A tryptophan on a β-strand, in a surface shared with methionines and several acidic side chains, is the most distinctive residue of this site on a DUF2642 domain-containing protein from Paenibacillaceae. The binder is a nanobody (VHH). All structures are models, and the effect of each edit on binding is computed rather than measured.

Target sequence: MKTSAEIDLLQLKMAVTLQHEVVVKLFTGDMMTGIPKWNKNPKGVQIRTVEGAVWVLLEEIEHVTRIIPFKS

Starting nanobody: QVQLVESGGALVQPGGSLRLSCAASGFTFSISIMRWYRQAPGKEREWVAGIRAKNGRTSYEDSVKGRFTISRDDARNTVYLQMNSLKPEDTAVYYCAALVPISVPGLSMREYWGQGTQVTVSS

A model of the two together, with the target as the first chain:
Amino acid sequence: MKTSAEIDLLQLKMAVTLQHEVVVKLFTGDMMTGIPKWNKNPKGVQIRTVEGAVWVLLEEIEHVTRIIPFKS
Amino acid sequence: QVQLVESGGALVQPGGSLRLSCAASGFTFSISIMRWYRQAPGKEREWVAGIRAKNGRTSYEDSVKGRFTISRDDARNTVYLQMNSLKPEDTAVYYCAALVPISVPGLSMREYWGQGTQVTVSS
């Protein structure tokens, strides 16, 4: 059985590859929605939102939900 | 108005120690994630350390683990970086940053930056 952290990392990897949005919940209780992008620092991920980009550490993330796009 | 003001940068010999401070205002400090970044001449800015709100859990870039300690004082709205066993490669402008909760659709955090303080480790 995969850990919660392993499942979240898989969701991020798929979202980067497929250009899907994610909802990221931090251990602070704060949430953001955007398309993730890897950068040079492997400890974190950039979340590109409509209001700007936020770089977060993977260890700050409590949960990741991938949003599968549908016809608008 | 979010303000972050770093201080404590100095010239120090290799093996020495420094404590950086960052005074914060214009946002709710106690619920914000605080971070230190640095930028050496000719290099990209890099993340150094972070400290969560509430539980105070810390994290560090591998090259500074065991030498640098981030801490926060919520009563004084101040974050610190204790730097020990300094090396010439630690020479950089050090920036305080805050990842601040905001209330806008689709974005609940925004990162703000200070002006920086120069640390020089000379030999």

Numbering runs sequentially along each chain and follows no antibody scheme. At the start, binder R35 and W47 rest against the tryptophan, target W55, while the binder's CDR3 loop lies along target D30, M31 and M32. Each step edits the template, meaning the best design so far.

## Step 1: S59N

S59N, in CDR2, leaves predicted binding about the same. The serine hydrogen-bonds to target E59, and the asparagine keeps that bond while also lying against target L57 and E59. Binder E61 gains a hydrogen bond to target N41. Either small polar side chain seems to serve, and the template keeps S59.

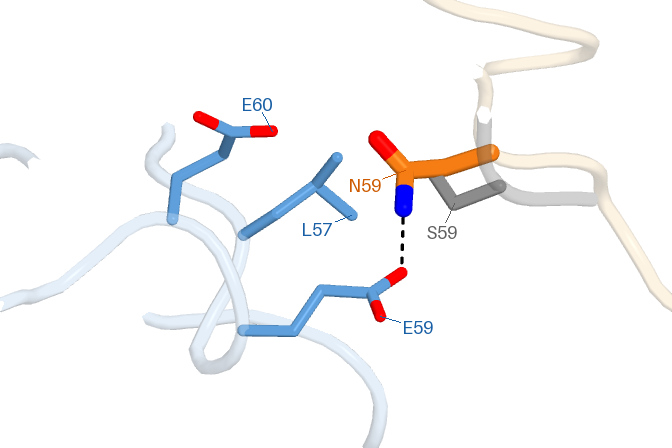
S59N near target L57, E59 and E60, with the old side chain in gray, the new one in orange and target residues in blue. Dashes in these pictures mark polar contacts in a single prediction; the discussion ignores those that don't recur across predictions.

## Step 2: R35H+S108K

R35H+S108K ranks far lower. In the template, R35 of CDR1 lies against target W55, hydrogen-bonds to its backbone and forms a salt bridge with target E60, while S108 of CDR3 pairs backbone to backbone with target M31. The variant cannot be placed reliably on the target. Histidine probably lacks the reach and charge to replace arginine, but either edit could be responsible, and both are dropped.

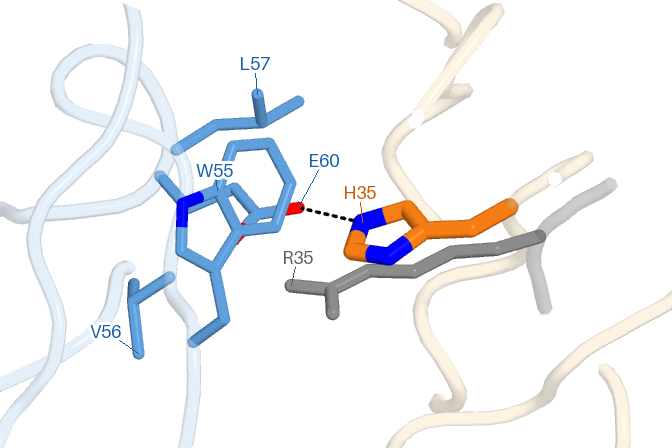
R35H with target W55, V56, L57 and E60.

## Step 3: L99F

L99F, in CDR3, is predicted to impair binding severely. The leucine sits against target V54, whereas the phenylalanine variant has no dependable bound model. Since both side chains are hydrophobic, the likely problem is that a larger, rigid ring does not fit. L99 stays.

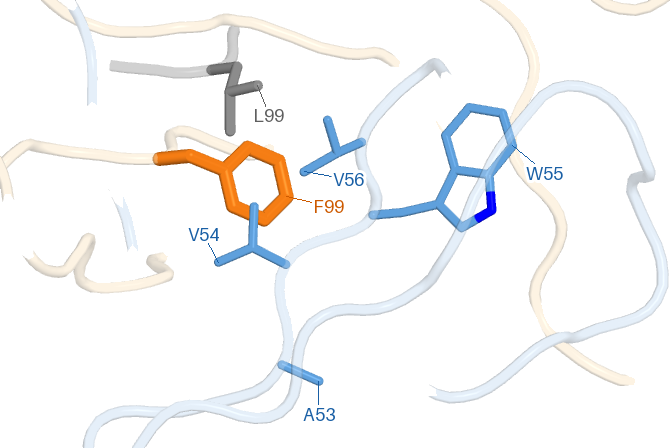
L99F with target A53, V54, W55 and V56.

## Step 4: A53V+L107R

With A53V+L107R, predicted binding is stronger. Binder position 53, in CDR2, makes no lasting target contact as either residue. In CDR3, L107 only grazes target M31, but R107 hydrogen-bonds to the backbone of target G29 and forms a salt bridge with D30. Binder R52 also shifts from target F27 and E59 to T28, taking over the E60 salt bridge from binder R35. The new charge pair at D30 is a plausible source of the gain, though the edits are not separated. Both enter the template.

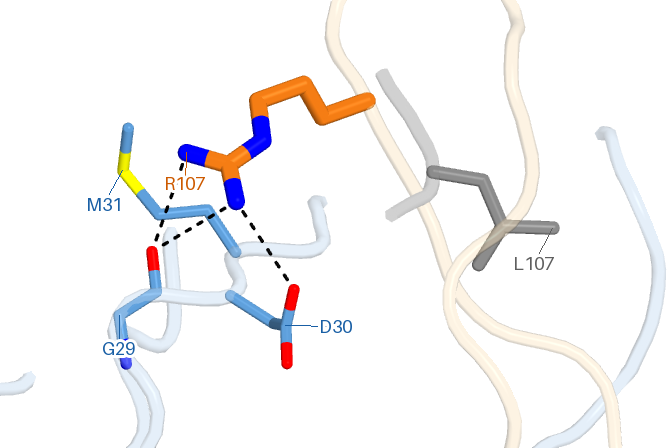
L107R with target G29, D30 and M31, the old binder laid onto the new pose.

## Step 5: R35Y+R107N

Predicted affinity is much lower for R35Y+R107N. The edits remove two binder arginines, one engaging target W55 and the other G29 and D30, and no trustworthy complex emerges. Neither replacement is positively charged, which may matter on this acidic surface. The template keeps both arginines.

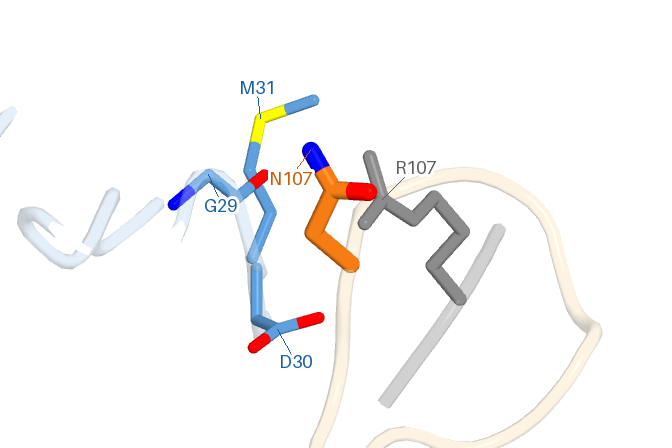
R107N with target G29, D30 and M31, the variant laid onto the template's pose.

## Step 6: R35S+S108D

R35S+S108D ranks far below the template and is discarded. Its placement on the target is uncertain. Serine is probably too short to reproduce the contacts of R35 with target W55, and aspartate brings negative charge to where S108 brushes target M31, M32, T49 and the acidic E51. Either could contribute.

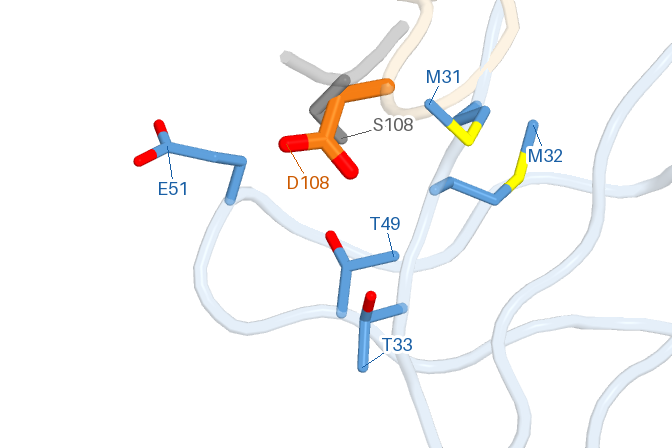
S108D with target M31, M32, T49 and E51, the variant superimposed on the template's pose.

## Step 7: R35M+M109D

For R35M+M109D, predicted binding is far weaker, and no convincing bound arrangement is found. Methionine at binder position 35 keeps a long side chain but cannot donate the hydrogen bond to target W55. In CDR3, M109 nestles against target L26, D30 and M32, so aspartate there would face hydrophobic groups and a like charge. Neither edit is kept.

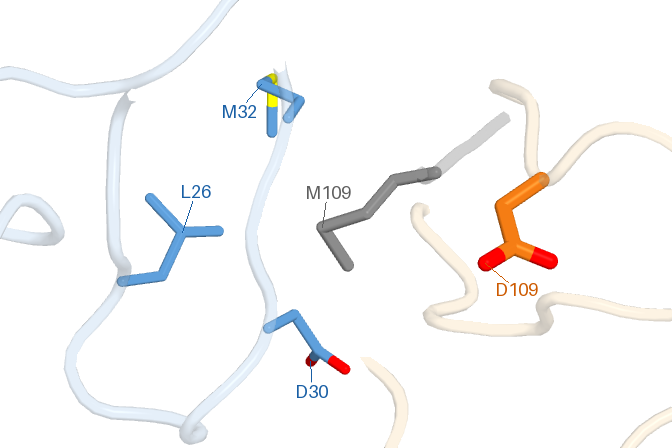
M109D with target L26, D30 and M32, the variant overlaid on the template's pose.

## Step 8: R52Q+G106R

R52Q+G106R is predicted to improve binding. In CDR2, Q52 still touches target T28 but gives up the salt bridge with E60, which returns to binder R35. Binder K54 gains a hydrogen bond to the backbone of target T28, and binder R57 meets target F27. Position 106, in CDR3, has no persistent contact in either model. Glutamine may relieve competition between two arginines for E60, although its share of the gain is unknown. Both edits are carried forward.

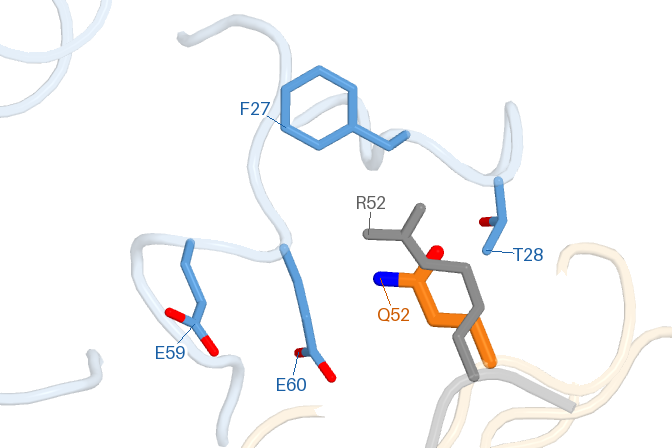
R52Q with target F27, T28, E59 and E60.

## Step 9: V100P+S108N

V100P+S108N, both in CDR3, ranks lower. P100 grazes target D30, where V100 has no steady contact, and N108 settles against target E51. Among other shifts, binder I102 gains a backbone hydrogen bond to D30, while CDR2 loses its contacts with target F27 and T28. Proline may reshape the loop unfavorably, but the contacts give no clear cause. The template is unchanged.

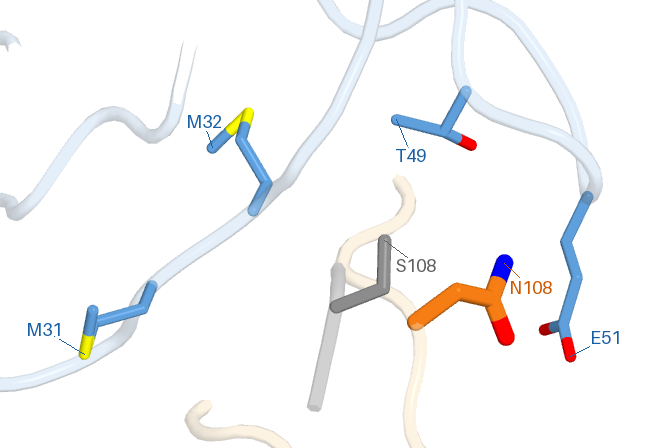
S108N with target M31, M32, T49 and E51.

## Step 10: M109V

Predicted affinity is higher with M109V. Methionine spans target L26, D30 and M32, whereas valine touches only M32. Binder W47 gains contact with target K43, and the CDR2 contacts with target F27 and T28 are lost. These changes do not readily explain the gain; a compact, β-branched residue may let CDR3 sit better. V109 joins the template.

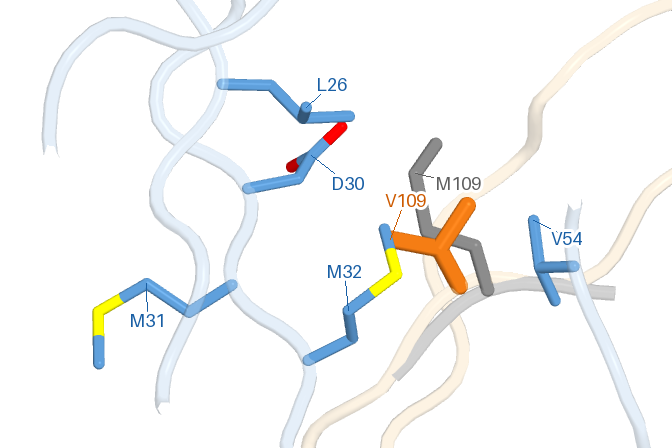
M109V with target L26, D30, M32 and V54.

## Step 11: I33K+R106N

I33K+R106N is predicted to impair binding greatly. In the current template, I33 of CDR1 rests on target T28 and E60, and R106 now lies along target T33 and V50, hydrogen-bonding to the T33 backbone. The variant yields no reliable complex. Lysine may pack poorly in place of isoleucine, and asparagine may be too short to reach T33. Both are rejected.

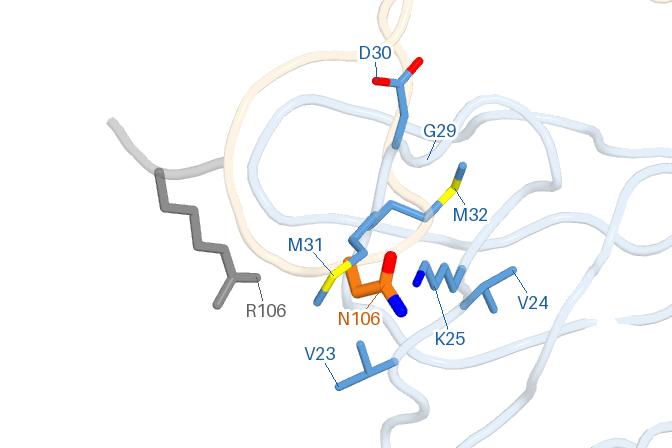
R106N with target V23 to K25 and G29 to M32, the variant laid onto the template's pose.

## Step 12: P101L

With P101L, in CDR3, predicted binding is weaker. Both residues contact target D30, but binder I102 and P105 come away from target E51. New contacts of binder S108 with E51 and V109 with D30 apparently do not compensate. The proline probably helps hold the loop in shape, and it stays.

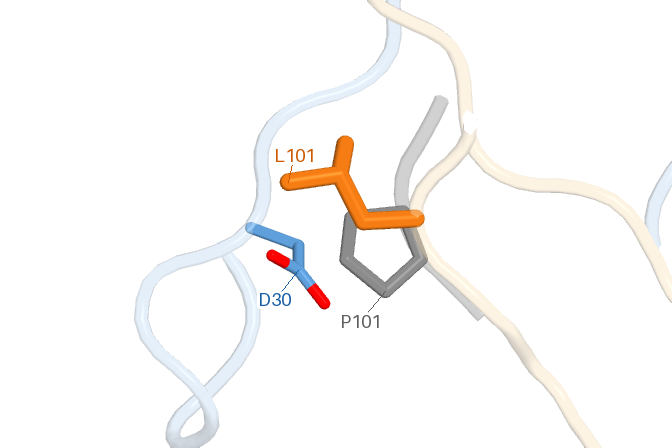
P101L beside target D30.

## Step 13: R106Y+V109M

R106Y+V109M ranks lower and is not adopted. Y106 loses the arginine's hold on target T33 and V50, and binder P105 leaves target E51. M109 recovers its contacts with target L26 and D30, and CDR2 returns to target T28. Step 10 already favors valine over methionine, so the loss cannot be assigned to tyrosine alone.

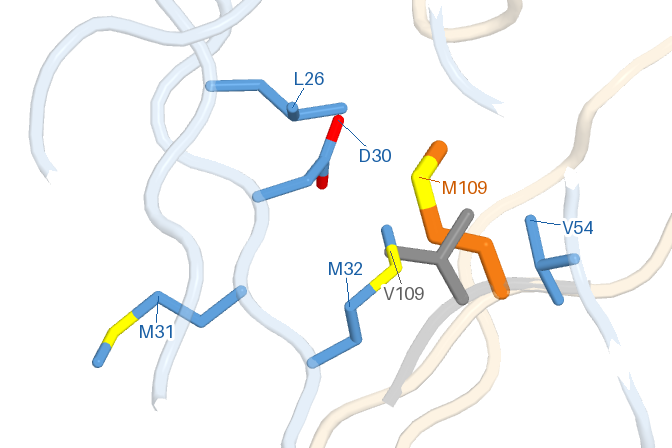
V109M with target L26, D30, M32 and V54.

## Step 14: R106H+S108R

R106H+S108R has much lower predicted affinity. R108 forms a salt bridge with target E51, and binder R107 regains one with target D30 that the current template lacks. However, H106 makes no lasting contact, and binder P105 loses E51. The added charge pairs seem unable to offset the loss at target T33 and V50, or a bulky residue at 108 may itself disturb the loop. The template stands.

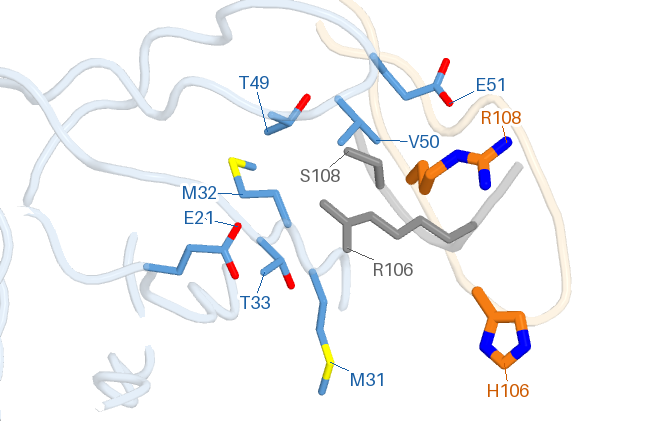
R106H+S108R with target M32, T33, T49, V50 and E51.

## Step 15: S108T

S108T ranks about level with the template. Serine lightly touches target M31, M32 and T49, while threonine leans on target E51, which binder I102 releases. One contact appears to be traded for another, and S108 is retained.

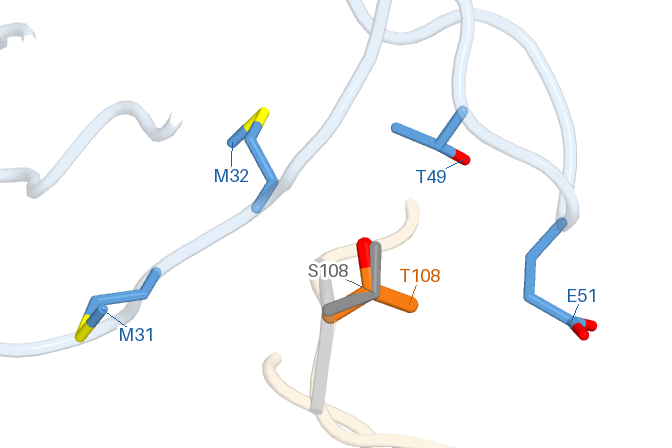
S108T with target M31, M32, T49 and E51.

## Step 16: R106V+S108D

Predicted binding is far weaker with R106V+S108D. V106 only skims target V50 and loses the hydrogen bond to T33. D108 contacts target M32 and hydrogen-bonds to T49, but plausibly pays for placing negative charge near E51. Binder K65 also approaches the like-charged target K43. Neither edit is carried forward.

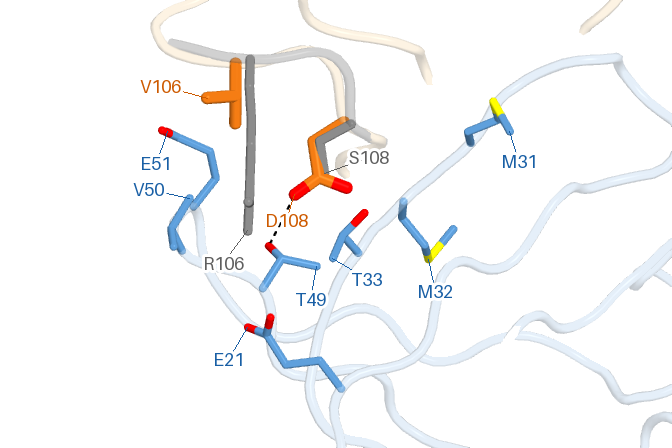
R106V+S108D with target M32, T33, T49, V50 and E51.

## The resulting design

The best design is the template from step 10, which carries R52Q+A53V+G106R+L107R+M109V. It ranks far higher than the starting nanobody, and its interface is predicted with confidence.

Final sequence: QVQLVESGGALVQPGGSLRLSCAASGFTFSISIMRWYRQAPGKEREWVAGIQVKNGRTSYEDSVKGRFTISRDDARNTVYLQMNSLKPEDTAVYYCAALVPISVPRRSVREYWGQGTQVTVSS

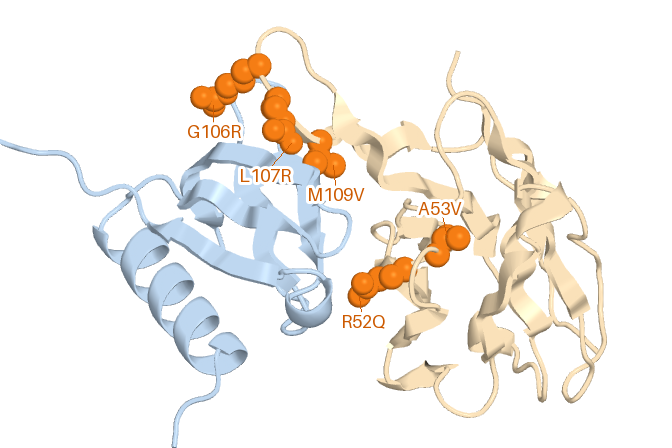
The whole final complex, with the target in pale blue, the binder in pale orange and side chains that differ from the start as orange spheres.

## What the predictions favor

The predictions favor an arginine at binder position 35, reaching target W55 and E60, supported by the hydrophobic I33 and aromatic W47. Binder E44 and D62 pair with target K40 and K43, although these framework positions, like W47, go untested. In CDR2, glutamine at 52 is compatible with the R35 salt bridge, and serine or asparagine at 59 suits target E59.

In CDR3, they favor leucine over phenylalanine at 99, proline over leucine at 101, and valine over methionine at 109, against target M32. Arginine at 106 reaches target T33 and V50, a small neutral serine or threonine fits at 108, and binder I102, P105 and R110 surround target E51. R107 arrives with an improvement, but its salt bridge does not persist.

Every variant that replaces R35 or R106, or puts a charge at 108, ranks lower. These changes always come with a second edit, so the evidence against each is indirect, but the predictions argue for avoiding them. Extra contacts alone are a poor guide here, since even new salt bridges can accompany much weaker predicted binding.